The target is a DUF86 domain-containing protein from a Thermoprotei archaeon.

Target sequence: MKLNWKEIKKLCIIRLKHLLNLLEKYGYSCKLTINDIEIWFSAPTFYPNIIPDVELDALLLHEIIELCEIKKMKIPLTHDIFIKYSNEVELAHAISLRIQLPIAMDFKWKKFIRTYAKLIREYLNEDLPEHIRNTYRKILNEYQEALKLIS

Starting minibinder: MFRKFFLRMLKRGGREEAFEKLLDGVRSLDPDEADYAAEQLSNMLGIVKIVPDEEDKEIFKRYARRLYEVIKEYFPDFKDPEIERQVASL

Co-folded model of the target and the binder:
């Protein structure tokens, strides 16, 4: 089944309470409103036609944690957030990958872990600031080790 | 990481290649997938409105026009009055 980002937004709203409860079980507290999700998915950012073919809740949880981190940084949720705060969004993305990994391991979300390891490897081919490169090298190692442990 | 493509579009080096890949993606859609193409054009139109640099704004306007032309070619029955209005006002 092929999903678009409009459908992913709807699914995040429908499953918000379940995903936040799941995060609480792992010691991660976050407060989000439906309006927060509406803004997050309406801000212009998405140019790939392809949503990763991974476990659905893994994809939704990734976006929820990323948004939670943005709110914890006190970054305003504005329509131009991905242009104006691209560095902070990059950091939130990296933190989300690290927070999510233990959950993904417990749920055996192999597609998610394999796919995002591949995406991280591809991202490391870009011209990145050294501290960003070092962060993603560490995350890649964590994801590769996770795949070994759950295989 | 879904923002890798977006970040390449914001960087002045390599954005034309990234945009051509976006166009190739639209050309590869099935005939019943016009909504995916419309989503990409809507995002591009949104970027035109919010980029602060006037040179970048003009470049993204040209990209939006090119994307619209590809959509009309590959989805000739495509109708979205709001998108049509926005493209006409570029």

Every structure and outcome here is a computed view of the interface, and none comes from a lab measurement.

## Mutant 1

R3->A/V26->A makes predicted affinity fall sharply from the starting design. In the binder's N-terminal loop, R3 forms a salt bridge with target E66 and rests against target F82 and V89, while V26 in helix 2 only grazes target N49. The mutant cannot be placed with confidence. Losing the arginine's charge and bulk is the likelier cause, though the edits are not tested apart.

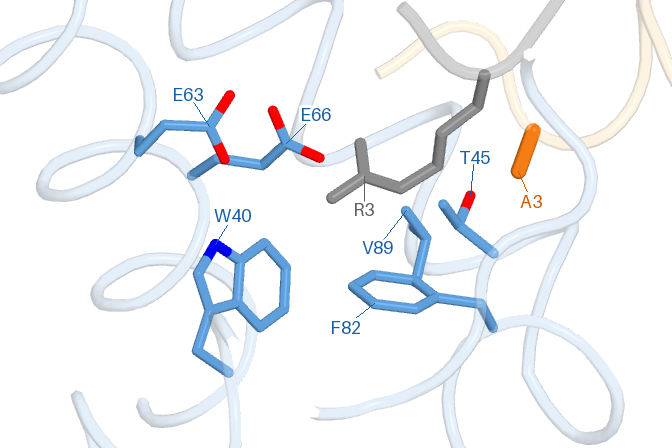
R3->A near target E66, F82 and V89, with the old side chain gray, the new one orange and target residues blue. These views use one predicted model apiece and draw its polar contacts as dashes; the text follows the consensus of the predictions, so the two can differ.

## Mutant 2

With F2->T/E33->L, predicted affinity again drops far below the start. Binder F2 lies loosely near target F46, P48, H62, E63 and E66, and binder loop residue E33 pairs with target K2. Threonine removes an aromatic ring and leucine cannot make that salt bridge. Either could matter, but there is no reliable pose to inspect.

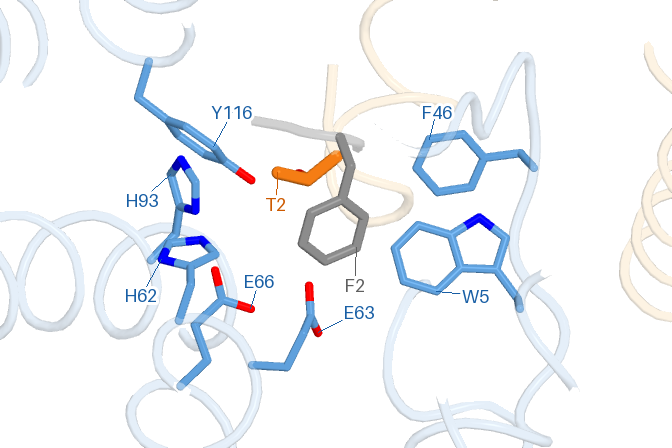
F2->T with target F46, H62, E63, E66 and H93.

## Mutant 3

R3->Q/V51->I lowers predicted affinity, so the starting design remains the current lead. Glutamine keeps some of the length of binder R3, but has no charge to offer target E66. Binder V51, in a loop, only brushes target I83. The binding mode is uncertain here too, so neither new side chain can be assessed.

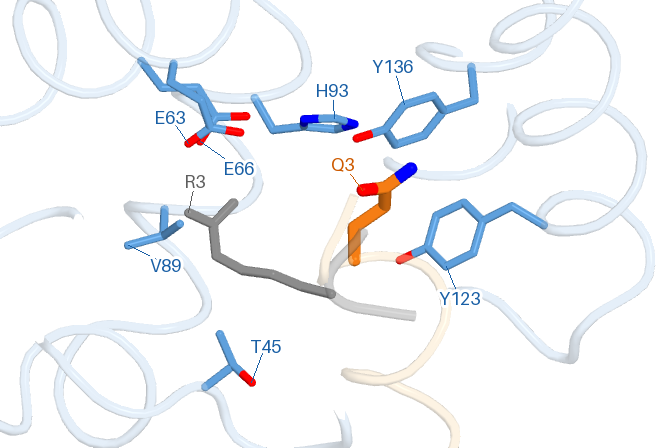
R3->Q with target T45, E63, E66 and V89.

## Mutant 4

Predicted affinity rises with L7->R/K21->E, and both edits are kept. In binder helix 1, L7 hardly reaches target E90 and Y123. Arginine hydrogen-bonds to target Y123 and the backbone of D127, and forms a salt bridge with E126. A long, positive side chain seems well suited to this acidic patch.

Binder position 21 has no steady contact before or after, although its charge reversal could contribute. Elsewhere, binder F2 now packs against target Y116, and binder K11 pairs with target D127.

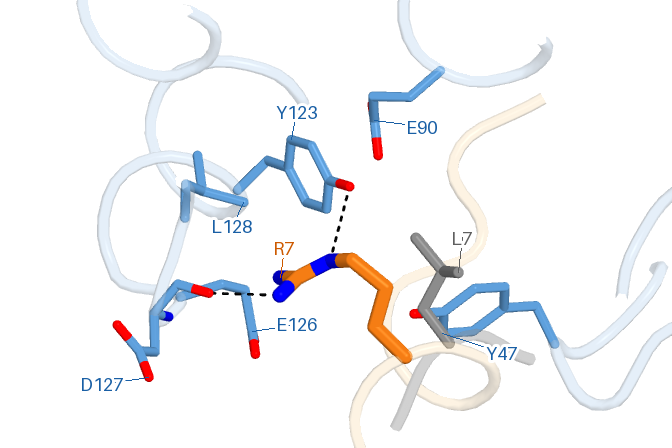
L7->R with target E90, Y123, E126 and D127.

## Mutant 5

Y36->I/K49->E raises predicted affinity again and becomes the current lead. Both positions are in binder helix 3. Y36 hydrogen-bonds to the backbone of target L3 and packs against target L3, N4 and I50, whereas isoleucine keeps only N4. Binder position 49 stays out of steady contact.

Binder L22 gains a backbone hydrogen bond to target N49, but the salt bridges from binder K11 and D30 disappear. These contacts do not explain the improvement.

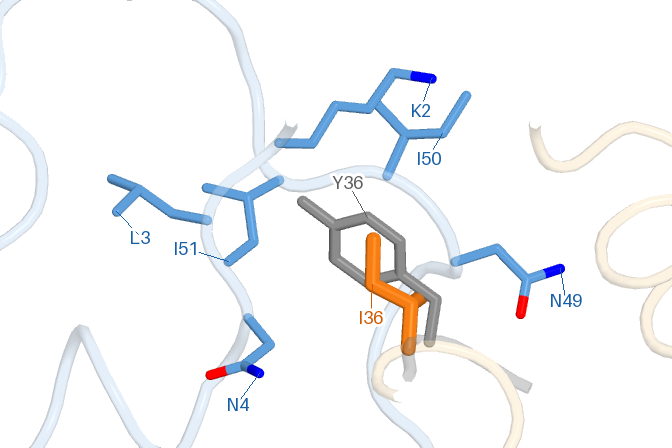
Y36->I with target L3, N4 and I50.

## Mutant 6

For F2->L/G46->V, the fall in predicted affinity is large, and no trustworthy pose emerges. In this model of the current lead, binder F2 lightly touches target Y116, and G46 in binder helix 3 sits close to target P44. Leucine may be a poor substitute for a flat ring, or valine may crowd a spot where glycine leaves room.

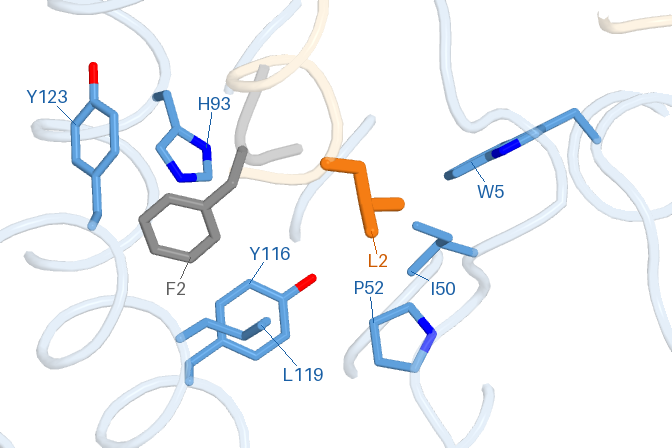
F2->L with target H93, Y116, L119 and Y123.

## Mutant 7

R7->H/F60->R sends predicted affinity steeply down. Binder R7, here paired with target E90 and hydrogen-bonded to Y123, gives way to a histidine that makes only a backbone hydrogen bond with target Y47. In helix 4, binder position 60 contacts target F46 with either side chain.

Binder K4 also loses target Y123 and E126, and binder F6 loses target F82, suggesting that helix 1 shifts. Histidine, shorter and mostly neutral, probably cannot replace arginine, although a new charge beside target F46 may hurt too.

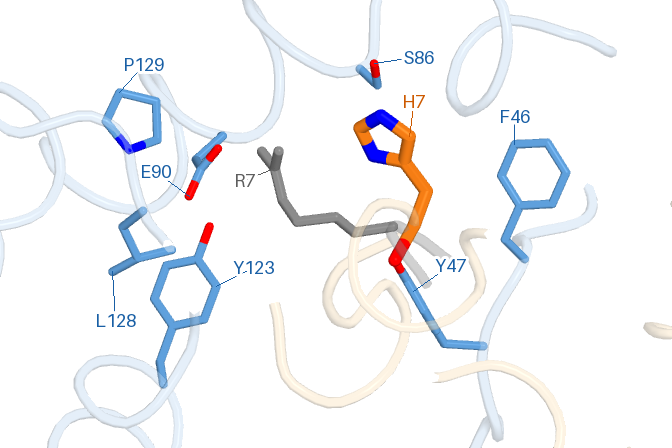
R7->H with target Y47, E90 and Y123.

## Mutant 8

F5->L/L22->M leaves predicted affinity about level, and the current lead stays. Binder position 5, in helix 1, gives up its packing against target F46. In helix 2, M22 picks up that same ring in place of L22's backbone hydrogen bond to target N49. One hydrophobic contact may simply compensate for another.

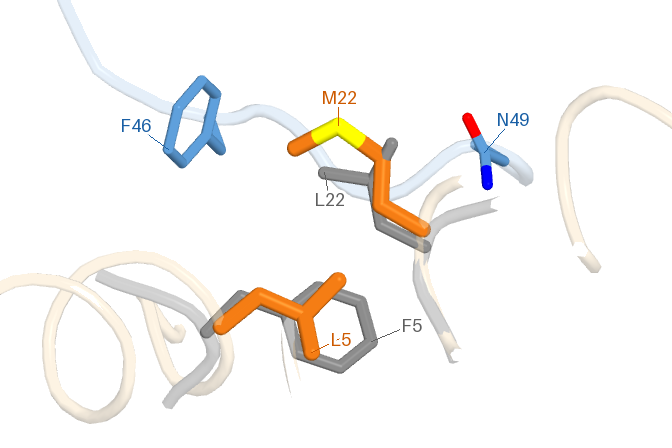
F5->L and L22->M with target F46 and N49.

## Mutant 9

F6->L/S42->E increases predicted affinity, and both edits carry forward. In binder helix 1, leucine keeps F6's contacts with target T45, F46 and F82 and loses only I83, so this hydrophobic patch apparently does not require a ring. In helix 3, binder S42 has no steady partner, while glutamate reaches target K6 for a salt bridge.

That charge pair is a plausible source of the gain, though it is not isolated. Binder R7 also moves from target E90 and Y123 to the backbone of D127.

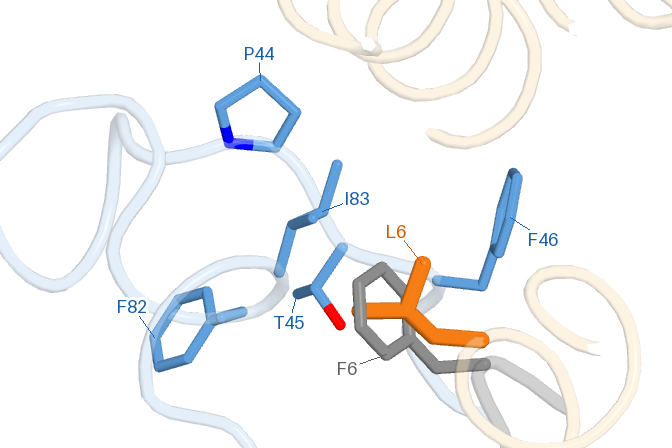
F6->L with target T45, F46, F82 and I83.

## Mutant 10

Predicted affinity falls with K4->R/G14->Y. In binder helix 1, K4 lies against target Y123 and E126, and arginine exchanges that packing for a salt bridge with E126. Tyrosine at binder loop position 14, previously out of steady contact, just skims target D127.

Binder R7 and K11 gain salt bridges, while binder M1 loses target E63 and binder D35 loses its packing on target N4. This mixed picture gives no clear cause for the decline.

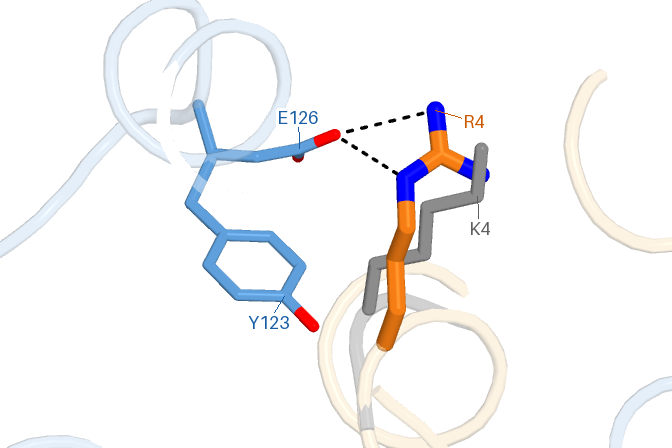
K4->R with target Y123 and E126.

## Mutant 11

G14->Y/E55->K makes little difference to predicted affinity and is not kept. Binder Y14 now hydrogen-bonds to target D127, position 55 in helix 4 has no steady contact either way, and binder D30 loses its salt bridge with target K2. The tyrosine is evidently tolerable in this pairing, so it is hard to blame it alone for mutant 10.

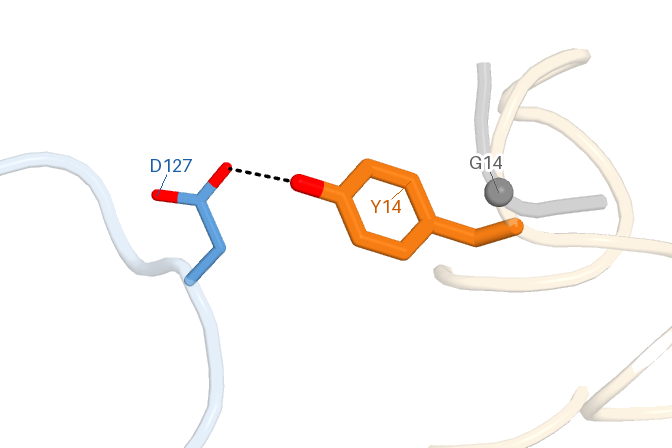
G14->Y with target D127.

## Mutant 12

L22->Y/E39->N brings a large drop in predicted affinity. Binder position 22 packs against target F46 before and after. The bigger change is in helix 3, where binder E39 lies against target N4 and W5 and hydrogen-bonds to the backbone of W5 and K6. Asparagine merely touches K6.

Backbone NH groups at the start of a helix are good partners for a carboxylate, which a shorter, neutral amide probably cannot match. The bulkier Y22 may share the blame, and binder M1 and F2 also lose their hold on target H93.

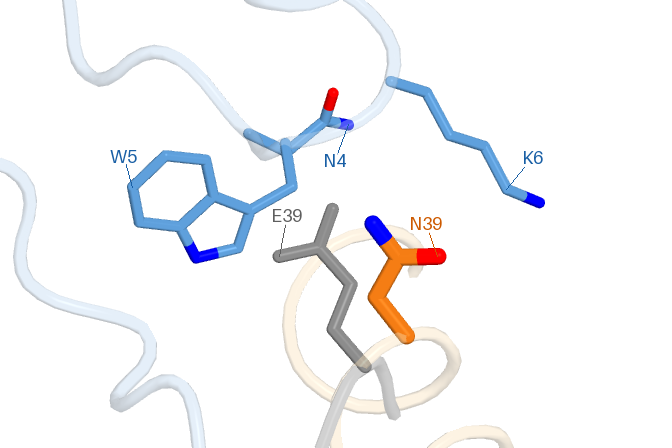
E39->N with target N4, W5 and K6.

## Mutant 13

After D30->L/D35->L, predicted affinity is essentially unchanged, and the current lead stands. Binder loop residue D30 gives up a salt bridge with target K2, and D35 in helix 3 gives up a hydrogen bond and packing with target N4. The leucines only graze those partners. These polar contacts seem to be worth little, perhaps because water competes for them.

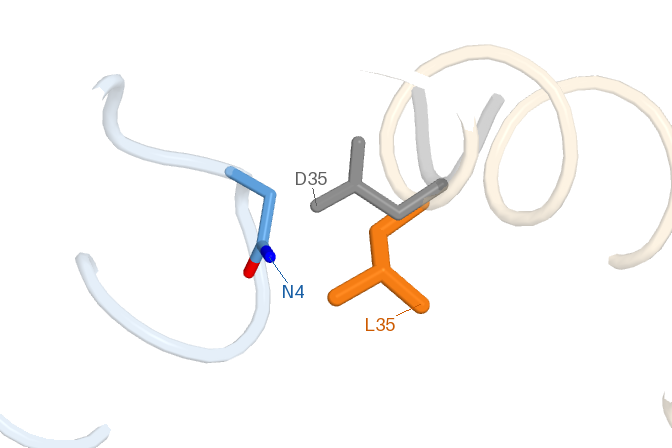
D35->L with target N4.

## Mutant 14

R3->V/R8->K holds predicted affinity roughly steady and is not adopted. Valine at binder position 3 loses the salt bridge with target E66 but packs against target F82, S86 and V89. In helix 1, binder K8 preserves R8's salt bridge with target E126. Binder R7 gains contacts with target S86 and E90, while binder M1 loses several.

The E66 bridge is therefore dispensable in this setting. Valine may supply packing that alanine and glutamine do not, although those were tried on a different lead and with other edits.

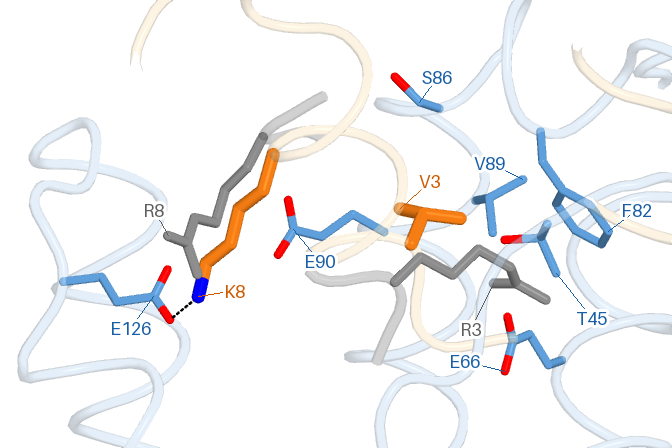
R3->V and R8->K with target E66, F82, S86, V89 and E126.

## Mutant 15

With K4->R/F5->L, predicted affinity rises, making this the current lead. Binder R4 now both packs against target Y123 and E126 and forms a salt bridge with E126, while binder L5 keeps only faint contact with target F46. Binder R7 adds hydrogen bonds to target S86 and N87 and packing against E90.

Neither edit brought a gain in its earlier pairing. The smaller residue at position 5 may let helix 1 settle so that both arginines engage, but neither edit can take the credit alone.

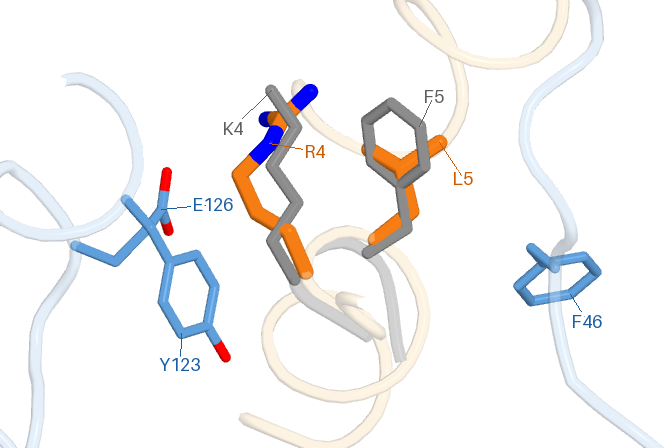
K4->R and F5->L with target F46, Y123 and E126.

## Mutant 16

F2->Y/I50->F reduces predicted affinity. In the current lead, binder F2 is nestled among target H93, Y116, L119, I120, Y123 and Y136. Tyrosine instead lies against target Y47, H62 and H93 and hydrogen-bonds to E63, suggesting that its hydroxyl draws the ring out of the largely hydrophobic pocket.

In binder helix 3, F50 retains target P44, H79 and D80 but loses I83, which may add to the cost.

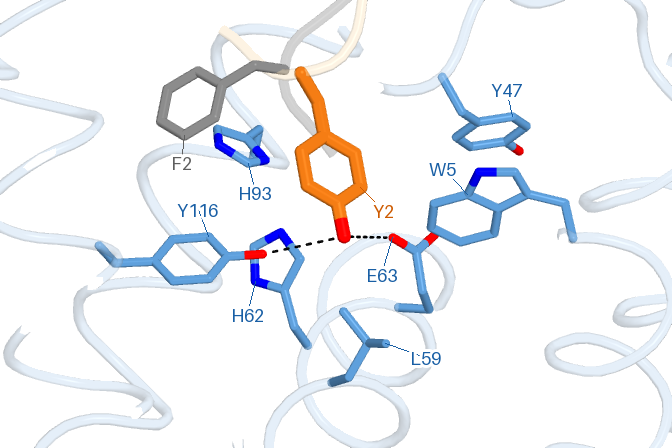
F2->Y with target Y47, H62, E63, H93 and Y116.

## Mutant 17

Predicted affinity falls a long way with R3->F/N43->L. Phenylalanine at binder position 3 contacts target V89 and E90, giving up T45, F82 and the E66 salt bridge. Unlike valine, it fails to stay on F82. In binder helix 3, leucine packs along target P44 through Y47 but cannot make N43's hydrogen bond to the T45 backbone.

Binder M1 also leaves target Y47, P48 and H62. The added hydrophobic bulk seems not to repay the lost polar contacts and the displaced N-terminus.

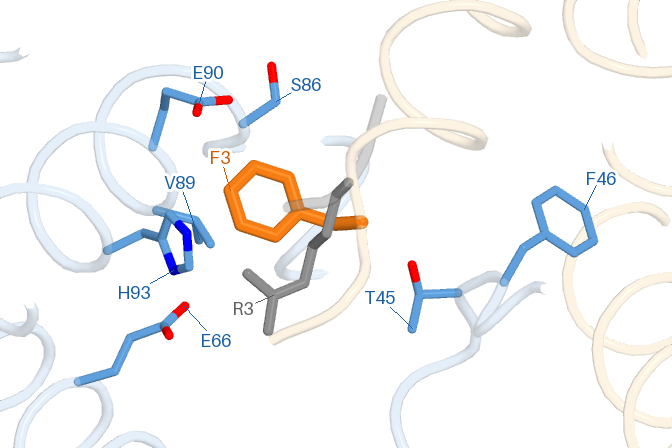
R3->F with target T45, E66, V89 and E90.

## The overall best

Mutant 15 is the best design, with a confidently modelled interface and predicted affinity far above the start. It carries K4->R/F5->L/F6->L/L7->R/K21->E/Y36->I/S42->E/K49->E.

Final sequence: MFRRLLRRMLKRGGREEAFEELLDGVRSLDPDEADIAAEQLENMLGIVEIVPDEEDKEIFKRYARRLYEVIKEYFPDFKDPEIERQVASL

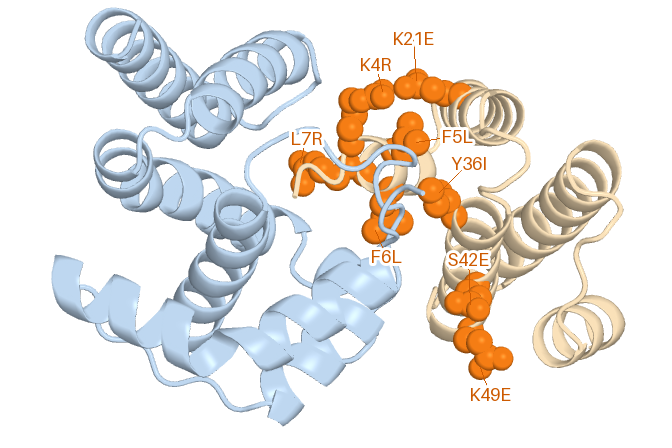
The final complex, with the target pale blue, the binder pale orange and side chains that differ from the start shown as orange spheres.

## What this target wants

The predictions favor a closely fitted binder N-terminus. M1 makes backbone hydrogen bonds with target H62, E63, E66 and H93, and F2 fills the pocket around target Y116, L119 and Y123. Binder position 3 does best with arginine or valine, both of which pack against target F82 and V89. Long, positive side chains are favored at binder positions 4 and 7, facing target E126 and the S86, N87 and E90 patch respectively.

Target F46 draws hydrophobic packing from binder L6, M9, L22, M44 and I47, and target I83 from binder L10 and I50. Along helix 3, the models favor glutamate at binder positions 39 and 42, for the backbone of target W5 and K6 and for the K6 side chain respectively, with N43 bonding to the target T45 backbone. Binder D30 and D35 appear replaceable.

Since every edit came in a pair, the cautions are provisional. The predictions argue against replacing binder F2, putting alanine, glutamine or phenylalanine at position 3, shortening R7 or E39, making N43 hydrophobic, or adding bulk at G46 or I50.